# Mutations at the interface of an antibody Fv with Cas2

The antibody covers a surface of the bacterial CRISPR-associated endoribonuclease Cas2 formed by two helices, the end of a neighbouring strand and the N-terminal loop. All structures and binding changes described here are computational predictions, not measurements.

Target sequence: MDKYTRHFLVIYDIREPRRLRHIAKIMESCGRRVQKSVFEVEAPVYIINQMKSRIRDVLEEEDFVAIFKICERDWQKQVKFGPAEFMKEFEDRPFLIL

Starting Fv: VH: QVQLVESGGGVVQPGRSLRLSCAASGFTINSYHMHWVRQTPDRGLEWVAIILHTNGMKFYADSVKGRFTISRDNYKNTLYLQMNSLRAEDTAVYFCARATYYEEDDEYFEYWGQGTLVTVSS VL: DIQMTQSPSTLSASVGDRVTITCRASQSIGELLAWYQQKPGKAPKLLIYKASKLQTGVPSRFSGSGSGTEFTLTISGLQPDDFVTYYCLQSFGAKTFGQGTKVEIK

Predicted complex (target, then binder):
């Protein structure tokens, strides 16, 4: 089984509208939007490193970005609640509806 | 035996389009990340694009983003590169390459095709 | 992007010589560097991966070393078929190749 891709969660708070749109475009090219400023990324680490570099080139001191690597074991154990459309995009994942 | 065979190269005018193919044999193309890499005598080797086998996401070098599209046909076991709005600087030999991982971060190009020449000239 | 600088660009040597080719990265890339050999009219061939690991079927006269920003490919006892071009490739970020080193017969 090929384990070359990694799972990342990216959250951001960008204070200026043009930079916000620029960050959003970077994230849309690399991952799947989960919330307004939250993305999941599943890619090889070198793609993630390029993404980090592109984000860094846009940021100013008042902006915030956090990137969390999630190991495969914890990724497989994720639980999500939400609209059926959101759940459908992750059909291959077990989840609980409470 | 792993083999990659590119085709579809030729001479085209600037602004035109061309589609390259890479027929794979000896492995299933959707089990590996697949790449295009190009080469010119004066600029050397340049990575162009990747398609991920795990989720189908596509990534491009900045020099071709918006103009080139990588894709695959798993039934035909073939990788494609659609090249639109071609420029003189796109003139190169184009290789398809199969990535192999050794450890969590270590990816390298283990298998390459023979290359196909694309010449963009007015 | 991470820039890879190879030196020298051209190297003159004789059969039997020991030669060293260097790649320098613009930032630390750990050990995520590969060396490729390319004969004229052919696709590149992988020689070394993870800076120092010899690919299967590659003669033991090839060796690699380094980490961080400085890497070397050493060819001990050059053979006639080794007078070709060598490239390094980093895979820490968006993949970039060095510009190549042509090894020529003196």
């Amino acid at each position: 089984m090929d384990k070359y891709t990694r799972h990342f969660l990216v959250i951001y708070d960008i204070r200026e509208p043009r930079r916000l749109r620029h960050i959003a475009k970077i994230m849309e090219s690399c991952g799947r939007r989960v919330q307004k400023s939250v993305f999941e990324v599943e890619a090889p680490v070198y793609i993630i490193n390029q993404m980090k570099s592109r984000i860094r080139d846009v940021l100013e001191e008042e902006d915030f970005v956090a990137i969390f690597k999630i190991c495969e074991r914890d990724w497989q154990k994720q639980v999500k609640f939400g609209p059926a459309e959101f759940m459908k995009e992750f059909e291959d994942r077990p989840f609980l509806i409470l | 035996q792993v083999q990659l065979v590119e085709s579809g190269g030729g001479v085209v005018q600037p602004g035109r389009s061309l589609r390259l193919s890479c027929a794979a044999s000896g492995f299933t193309i959707n089990s590996y990340h697949m790449h295009w890499v190009r080469q010119t005598p004066d600029r050397g080797l340049e990575w162009v694009a990747i398609i991920l086998h795990t989720n189908g996401m596509k990534f491009y070098a900045d020099s071709v983003k918006g103009r080139f599209t990588i894709s695959r046909d798993n039934y035909k076991n073939t990788l494609y590169l659609q090249m639109n709005s071609l420029r003189a600087e796109d003139t190169a030999v184009y290789f398809c390459a199969r990535a192999t991982y050794y450890e969590e971060d270590d990816e390298y190009f283990e298998y390459w095709g023979q290359g196909t020449l694309v010449t963009v000239s007015s | 992007d991470i820039q890879m600088t190879q030196s020298p660009s051209t190297l003159s040597a004789s059969v039997g010589d020991r030669v060293t080719i260097t790649c320098r990265a613009s930032q630390s890339i750990g050990e995520l560097l590969a060396w490729y050999q390319q004969k004229p009219g052919k696709a590149p061939k992988l020689l070394i991966y993870k800076a120092s690991k010899l690919q299967t079927g590659v003669p033991s006269r090839f060796s690699g070393s380094g980490s961080g920003t400085e890497f070397t490919l050493t060819i001990s006892g050059l053979q006639p078929d080794d007078f070709v071009t060598y490239y390094c490739l980093q895979s820490f970020g968006a993949k970039t190749f060095g510009q190549g080193t042509k090894v020529e017969i003196k």

Residues are numbered sequentially along each chain. Each design is compared with the template, the best design so far, from which it is built.

## CDR-H2 and the target strand

With heavy-chain H33N+N55R and light-chain A94G, predicted affinity rises sharply. Heavy-chain Arg55 forms a salt bridge with target Glu42, replacing a hydrogen bond to its backbone, while position 33 loses contact with target Tyr4. Light-chain Gly94 trades packing against target Gln50 for a backbone-to-backbone hydrogen bond with target Tyr46. Either new interaction could contribute, and all three mutations enter the template.

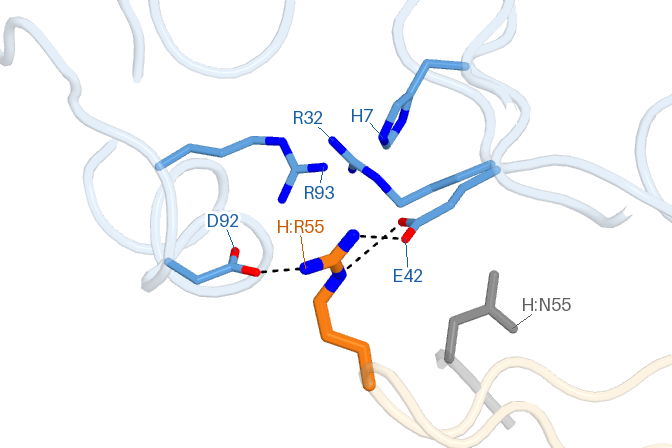
Heavy-chain N55R, with the old side chain gray, the new one orange and target residues, including Arg32 and Glu42, blue. Only one of the repeated predictions is pictured each time, with dashes for its possible hydrogen bonds; the text goes by what most predictions agree on, which may be fewer bonds.

Heavy-chain L52Y+Y101H reduces predicted binding. Tyr52 keeps leucine's contacts with target Thr5 and Pro44 and adds a hydrogen bond to the target Tyr4 backbone, while His101 still lies against Tyr4. These contacts do not explain the decline.

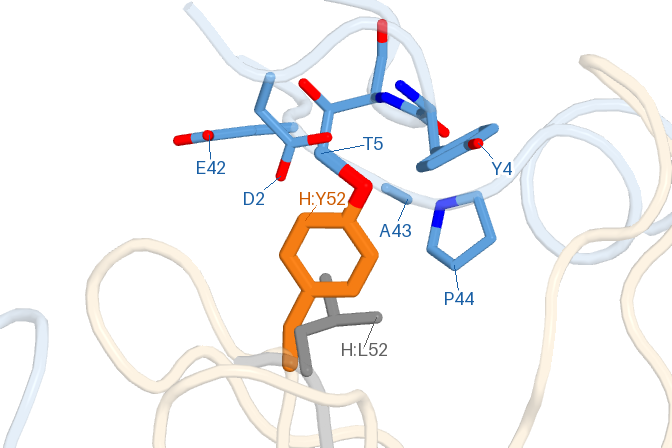
Heavy-chain L52Y with target Tyr4, Thr5 and Pro44.

## CDR-L3 and CDR-H3

Light-chain S91D+G94Y is predicted to be severely damaging. In the template, Ser91 grazes target Tyr46 and Gly94 bonds to its backbone. The mutant cannot be placed reliably, but a ring may be too bulky where the two backbones meet.

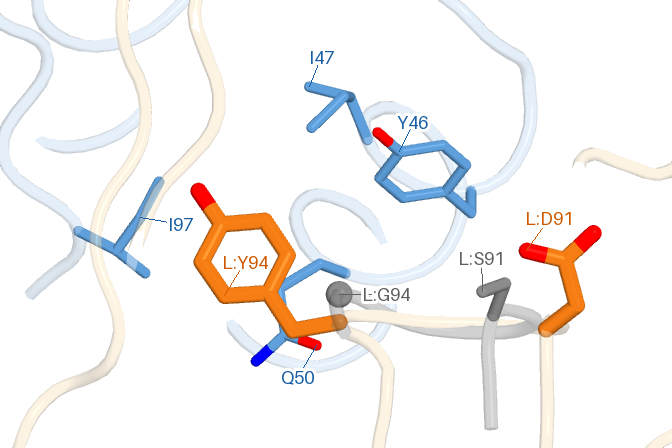
Light-chain S91D+G94Y with target Tyr46, Ile47 and Gln50.

For heavy-chain E104W+E107W with light-chain F92Q, predicted affinity is far lower. The tryptophans remove carboxylates that pair with target Arg6 and hydrogen-bond to target Tyr46, respectively, and glutamine replaces the ring resting on target Asn49. No dependable pose emerges to show which loss matters.

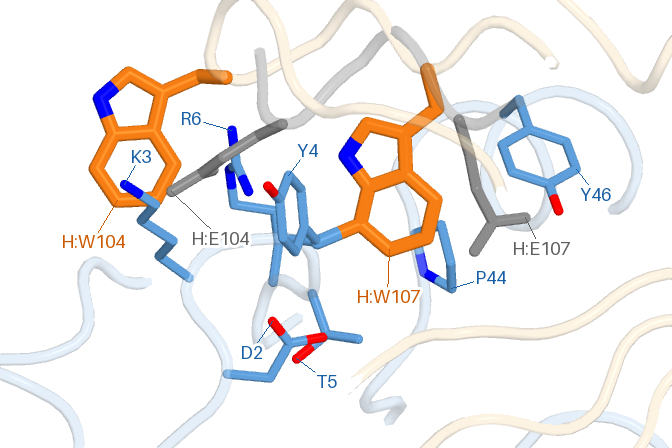
Heavy-chain E104W+E107W with target Tyr4, Arg6 and Tyr46.

Heavy-chain S31D+E104P improves predicted binding and becomes the template. Position 31, in CDR-H1, makes no lasting contact before or after. Pro104 gives up the salt bridge with target Arg6 and only brushes the surface, while heavy-chain Thr54 gains a hydrogen bond to target Asp2. Proline may stiffen CDR-H3 in a useful shape, although neither mutation is tested alone.

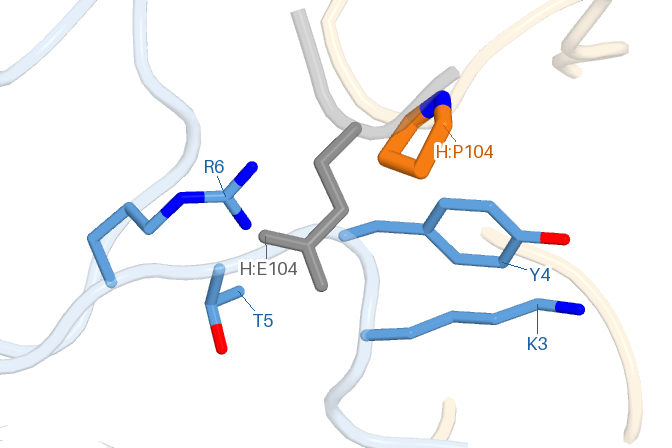
Heavy-chain E104P with target Lys3, Tyr4 and Arg6.

Light-chain F92M+G93K lowers predicted affinity. Met92 keeps its backbone hydrogen bond to target Asn49 but loses the ring's packing. Unlike glycine, Lys93 extends along target Asn49, Gln50 and Ser53 toward Arg56, where like charges may repel. The pose also shifts.

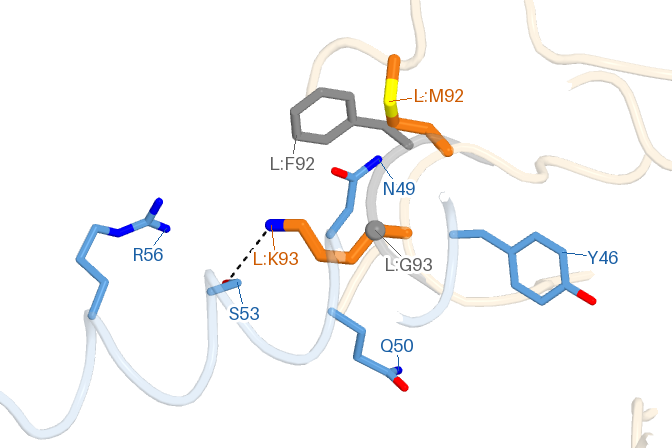
Light-chain F92M+G93K with target Asn49, Gln50, Ser53 and Arg56.

With light-chain G93E+G94L, predicted binding is reduced. Glu93 adds a hydrogen bond to target Ser53, and Leu94 meets target Gln50 while keeping the backbone bond. However, the antibody moves, bringing heavy-chain Arg55 near target Arg32 and removing some CDR-H2 contacts, which may outweigh the local gains.

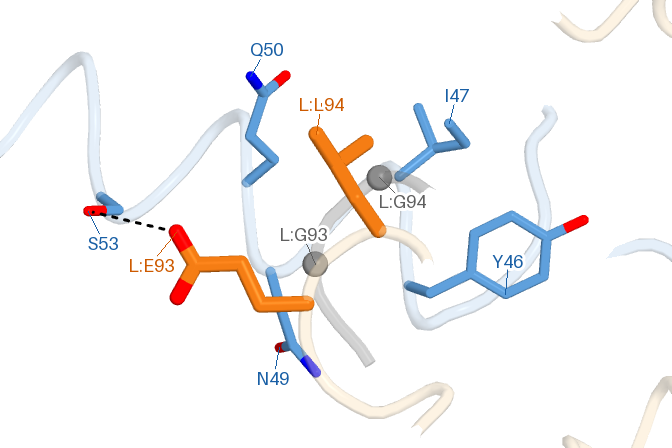
Light-chain G93E+G94L with target Tyr46, Gln50 and Ser53.

## CDR-H2 and CDR-L3 across the strand and helix

Combining heavy-chain F59H with light-chain G93D is predicted to be damaging. Phe59 sits on a nonpolar patch of target Cys30, Ala43, Pro44 and Ile47. The more polar histidine may suit this patch less well: it loses Pro44 and bonds to the target Glu42 backbone. Light-chain Asp93 gains a hydrogen bond to target Ser53, and the pose changes.

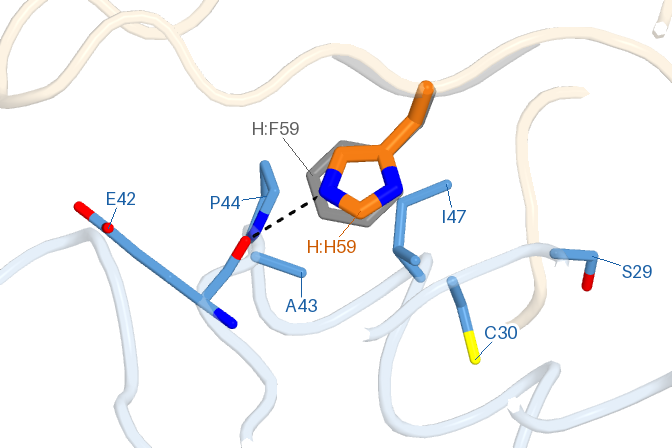
Heavy-chain F59H with target Cys30, Glu42 and Ile47, the old binder superimposed on the new pose.

Heavy-chain R55Y+F59D with light-chain F92G makes predicted affinity fall steeply. The pose is uncertain, but the mutations remove the charge partner of target Glu42, put an acid where a ring covered the nonpolar patch, and delete the side chain against target Asn49. Any of these could be costly.

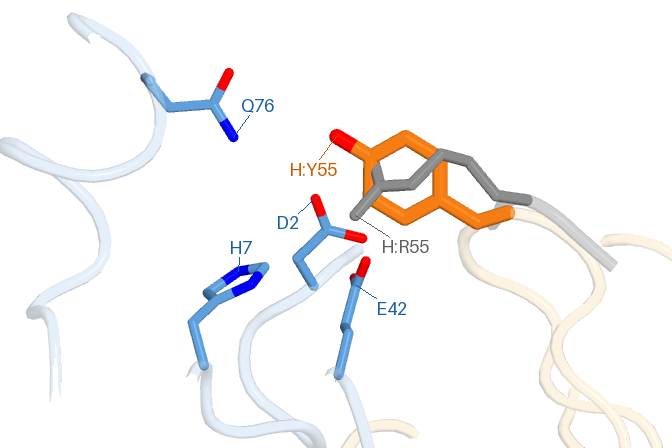
Heavy-chain R55Y, superimposed on the template's pose, with target Asp2, His7 and Glu42.

After heavy-chain M57N and light-chain K95L, predicted affinity is lower. Asn57 exchanges packing against target Glu42 for a hydrogen bond to its backbone, and Leu95 contacts target Tyr46 as lysine does. CDR-H3 loses packing with target Tyr4 and Val45, so the cost may be partly indirect.

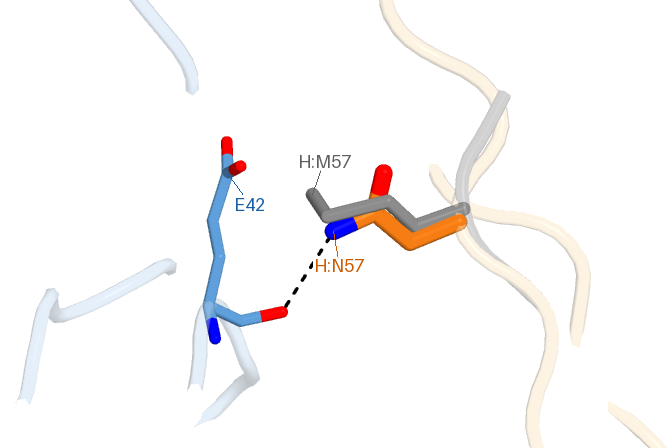
Heavy-chain M57N with target Glu42.

Heavy-chain L52T with light-chain G93A is predicted to be advantageous, and both join the template. Thr52 retains target Pro44 and adds Thr5, while heavy-chain His53 takes over the hydrogen bond to target Asp2. Light-chain Ala93 settles against target Asn49 and Gln50, which glycine hardly reaches. Both small side chains plausibly fill space without crowding.

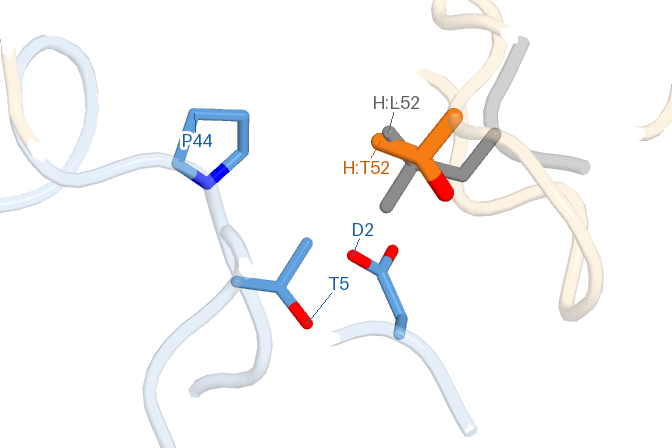
Heavy-chain L52T with target Asp2, Thr5 and Pro44.

## The target's N-terminal segment

Heavy-chain Y32D+H53D+T100V leaves predicted binding essentially unchanged, and the template stays. Asp32 gains a salt bridge with target Lys3. Asp53 bonds to that residue's backbone, but replaces a hydrogen bond to target Asp2 with a close approach of like charges, so gains and losses may cancel. Position 100 makes no steady contact in either form.

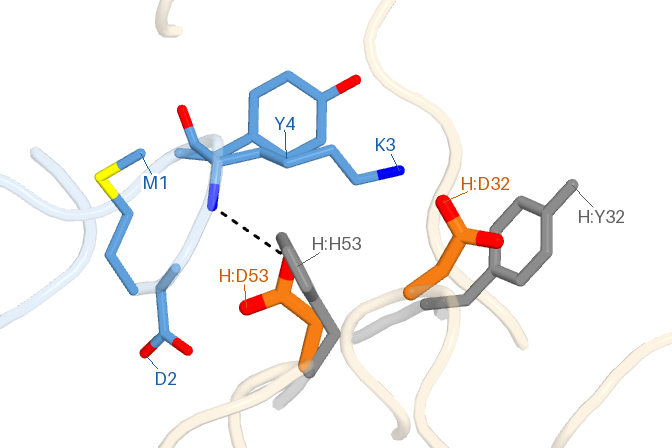
Heavy-chain Y32D+H53D with target Asp2 and Lys3.

With heavy-chain Y101L and light-chain S91L, predicted affinity falls sharply. Leu101 keeps the contact with target Tyr4 and adds Lys3, and Leu91, like serine, scarcely meets target Tyr46. The contacts leave so large a drop unexplained.

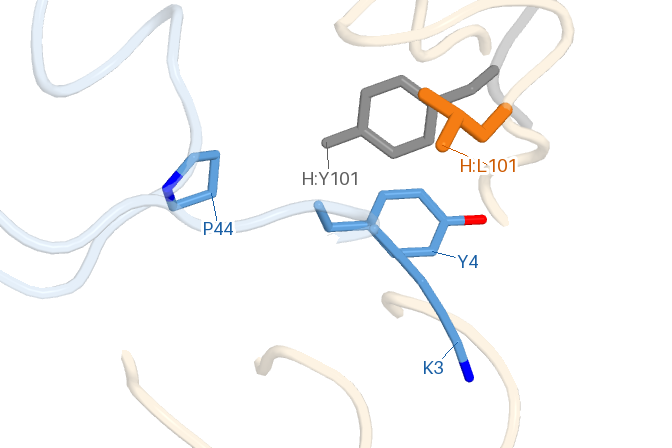
Heavy-chain Y101L with target Lys3, Tyr4 and Pro44.

Heavy-chain T52G+Y101V reduces predicted binding. Glycine forfeits the packing against target Thr5 and Pro44, a plausible cost. Val101 still touches target Tyr4, though it may be a poorer partner than an aromatic ring.

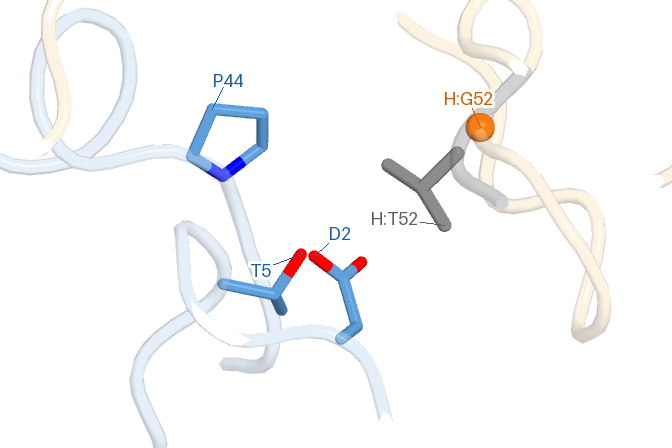
Heavy-chain T52G with target Asp2, Thr5 and Pro44.

For heavy-chain P104D with light-chain S91D, predicted affinity is lower. Asp104 loses proline's faint contacts and forms no salt bridge with target Arg6, while Asp91 remains at the margin of target Tyr46. With so little contact change, altered loop shape is one possible cause.

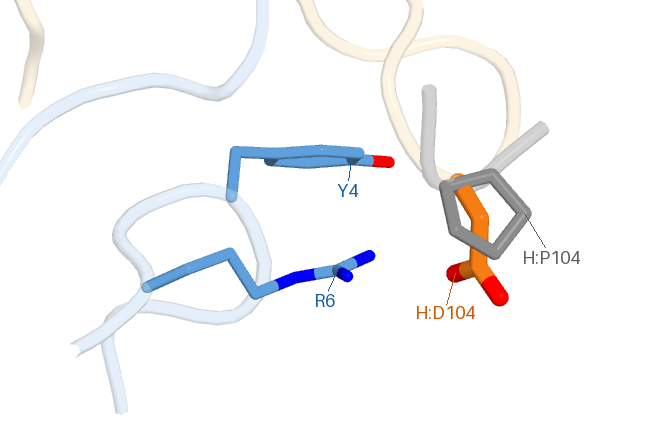
Heavy-chain P104D with target Tyr4 and Arg6.

## Around target Asn49 and Glu42

Light-chain S91L+F92Y is predicted to be damaging. Tyr92 preserves phenylalanine's packing and backbone hydrogen bond with target Asn49, and position 91 still only skims target Tyr46. Neither site's contacts reveal a cause.

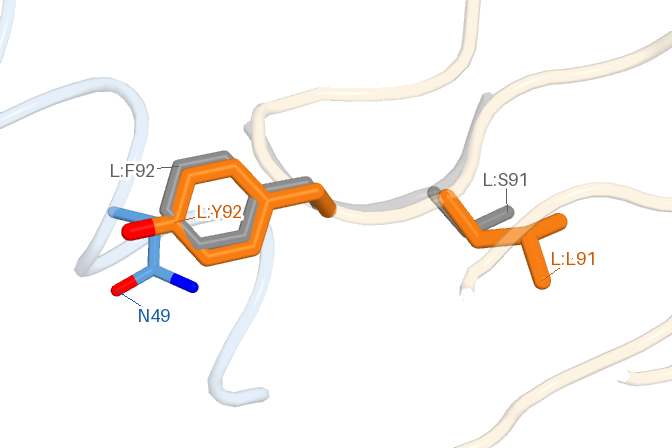
Light-chain S91L+F92Y with target Asn49.

Heavy-chain Y32D with light-chain F92Y is predicted to be tolerated, with no clear gain, so the template is retained. Asp32 again pairs with target Lys3, and Tyr92 keeps both interactions with target Asn49. This suggests that light-chain S91L is the liability in the preceding design, unless Asp32 masks a cost here.

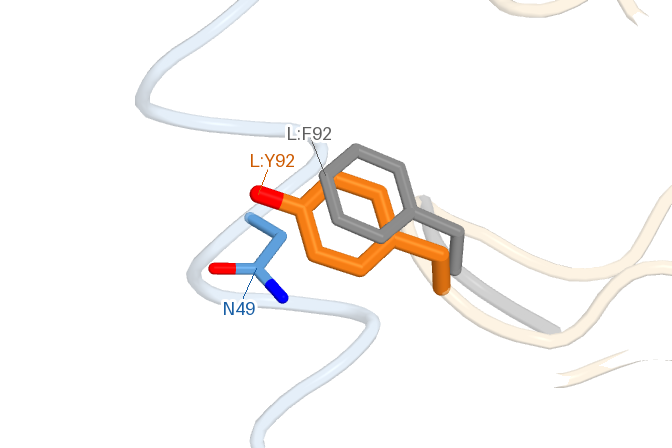
Light-chain F92Y with target Asn49.

Heavy-chain R55K with light-chain F92V+G94T greatly reduces predicted binding. Lys55 keeps the salt bridge with target Glu42, and both light-chain backbone bonds persist. Val92 loses packing against target Asn49, while Thr94 adds contact with target Gln50. The missing ring or lost glycine flexibility may matter, but lysine cannot be excluded.

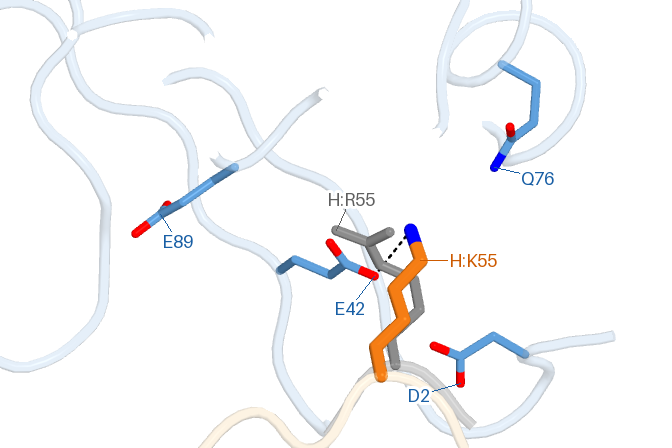
Heavy-chain R55K with target Asp2, Glu42 and Glu89.

## The whole interface

The best design carries heavy-chain S31D+H33N+L52T+N55R+E104P and light-chain G93A+A94G. Its predicted affinity is far higher than that of the starting Fv, and its interface is modelled with confidence.

Final Fv: VH: QVQLVESGGGVVQPGRSLRLSCAASGFTINDYNMHWVRQTPDRGLEWVAIITHTRGMKFYADSVKGRFTISRDNYKNTLYLQMNSLRAEDTAVYFCARATYYEPDDEYFEYWGQGTLVTVSS VL: DIQMTQSPSTLSASVGDRVTITCRASQSIGELLAWYQQKPGKAPKLLIYKASKLQTGVPSRFSGSGSGTEFTLTISGLQPDDFVTYYCLQSFAGKTFGQGTKVEIK

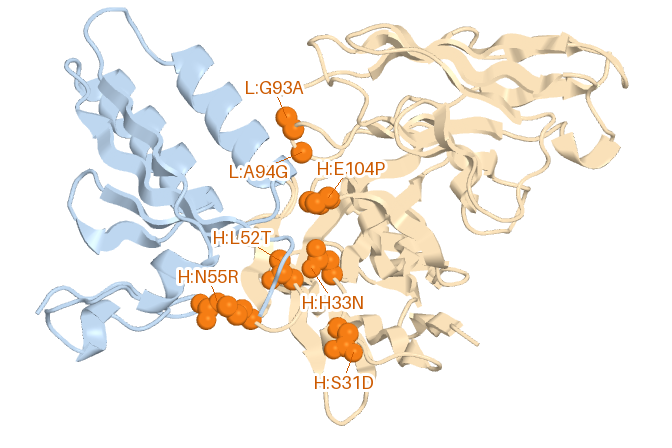
The final complex, with the target pale blue, the binder pale orange and side chains that differ from the start as orange spheres.

In the heavy chain, the predictions favor arginine at 55 opposite target Glu42, phenylalanine at 59 on the nonpolar patch, a compact threonine at 52 and tyrosine at 101 against target Tyr4. Heavy-chain His53 and Met57 contact target Asp2 and Glu42, respectively. In CDR-H3, proline suits position 104, while Asp105 pairs with target Arg6 and Glu107 bonds to target Tyr46. Two framework acids, heavy-chain Asp62 and light-chain Asp1, engage target Arg54.

In the light chain, the predictions favor an aromatic ring at 92 against target Asn49, surrounded by small residues: serine at 91, alanine at 93 and glycine at 94. They disfavor leucine or aspartate at 91, charge at 93 and bulk at 94. Because the mutations are tested in groups, these preferences are inferences. Extra hydrogen bonds or peripheral salt bridges do not reliably raise predicted affinity, and the favored designs keep heavy-chain Phe59 and Tyr101 and light-chain Phe92 in place.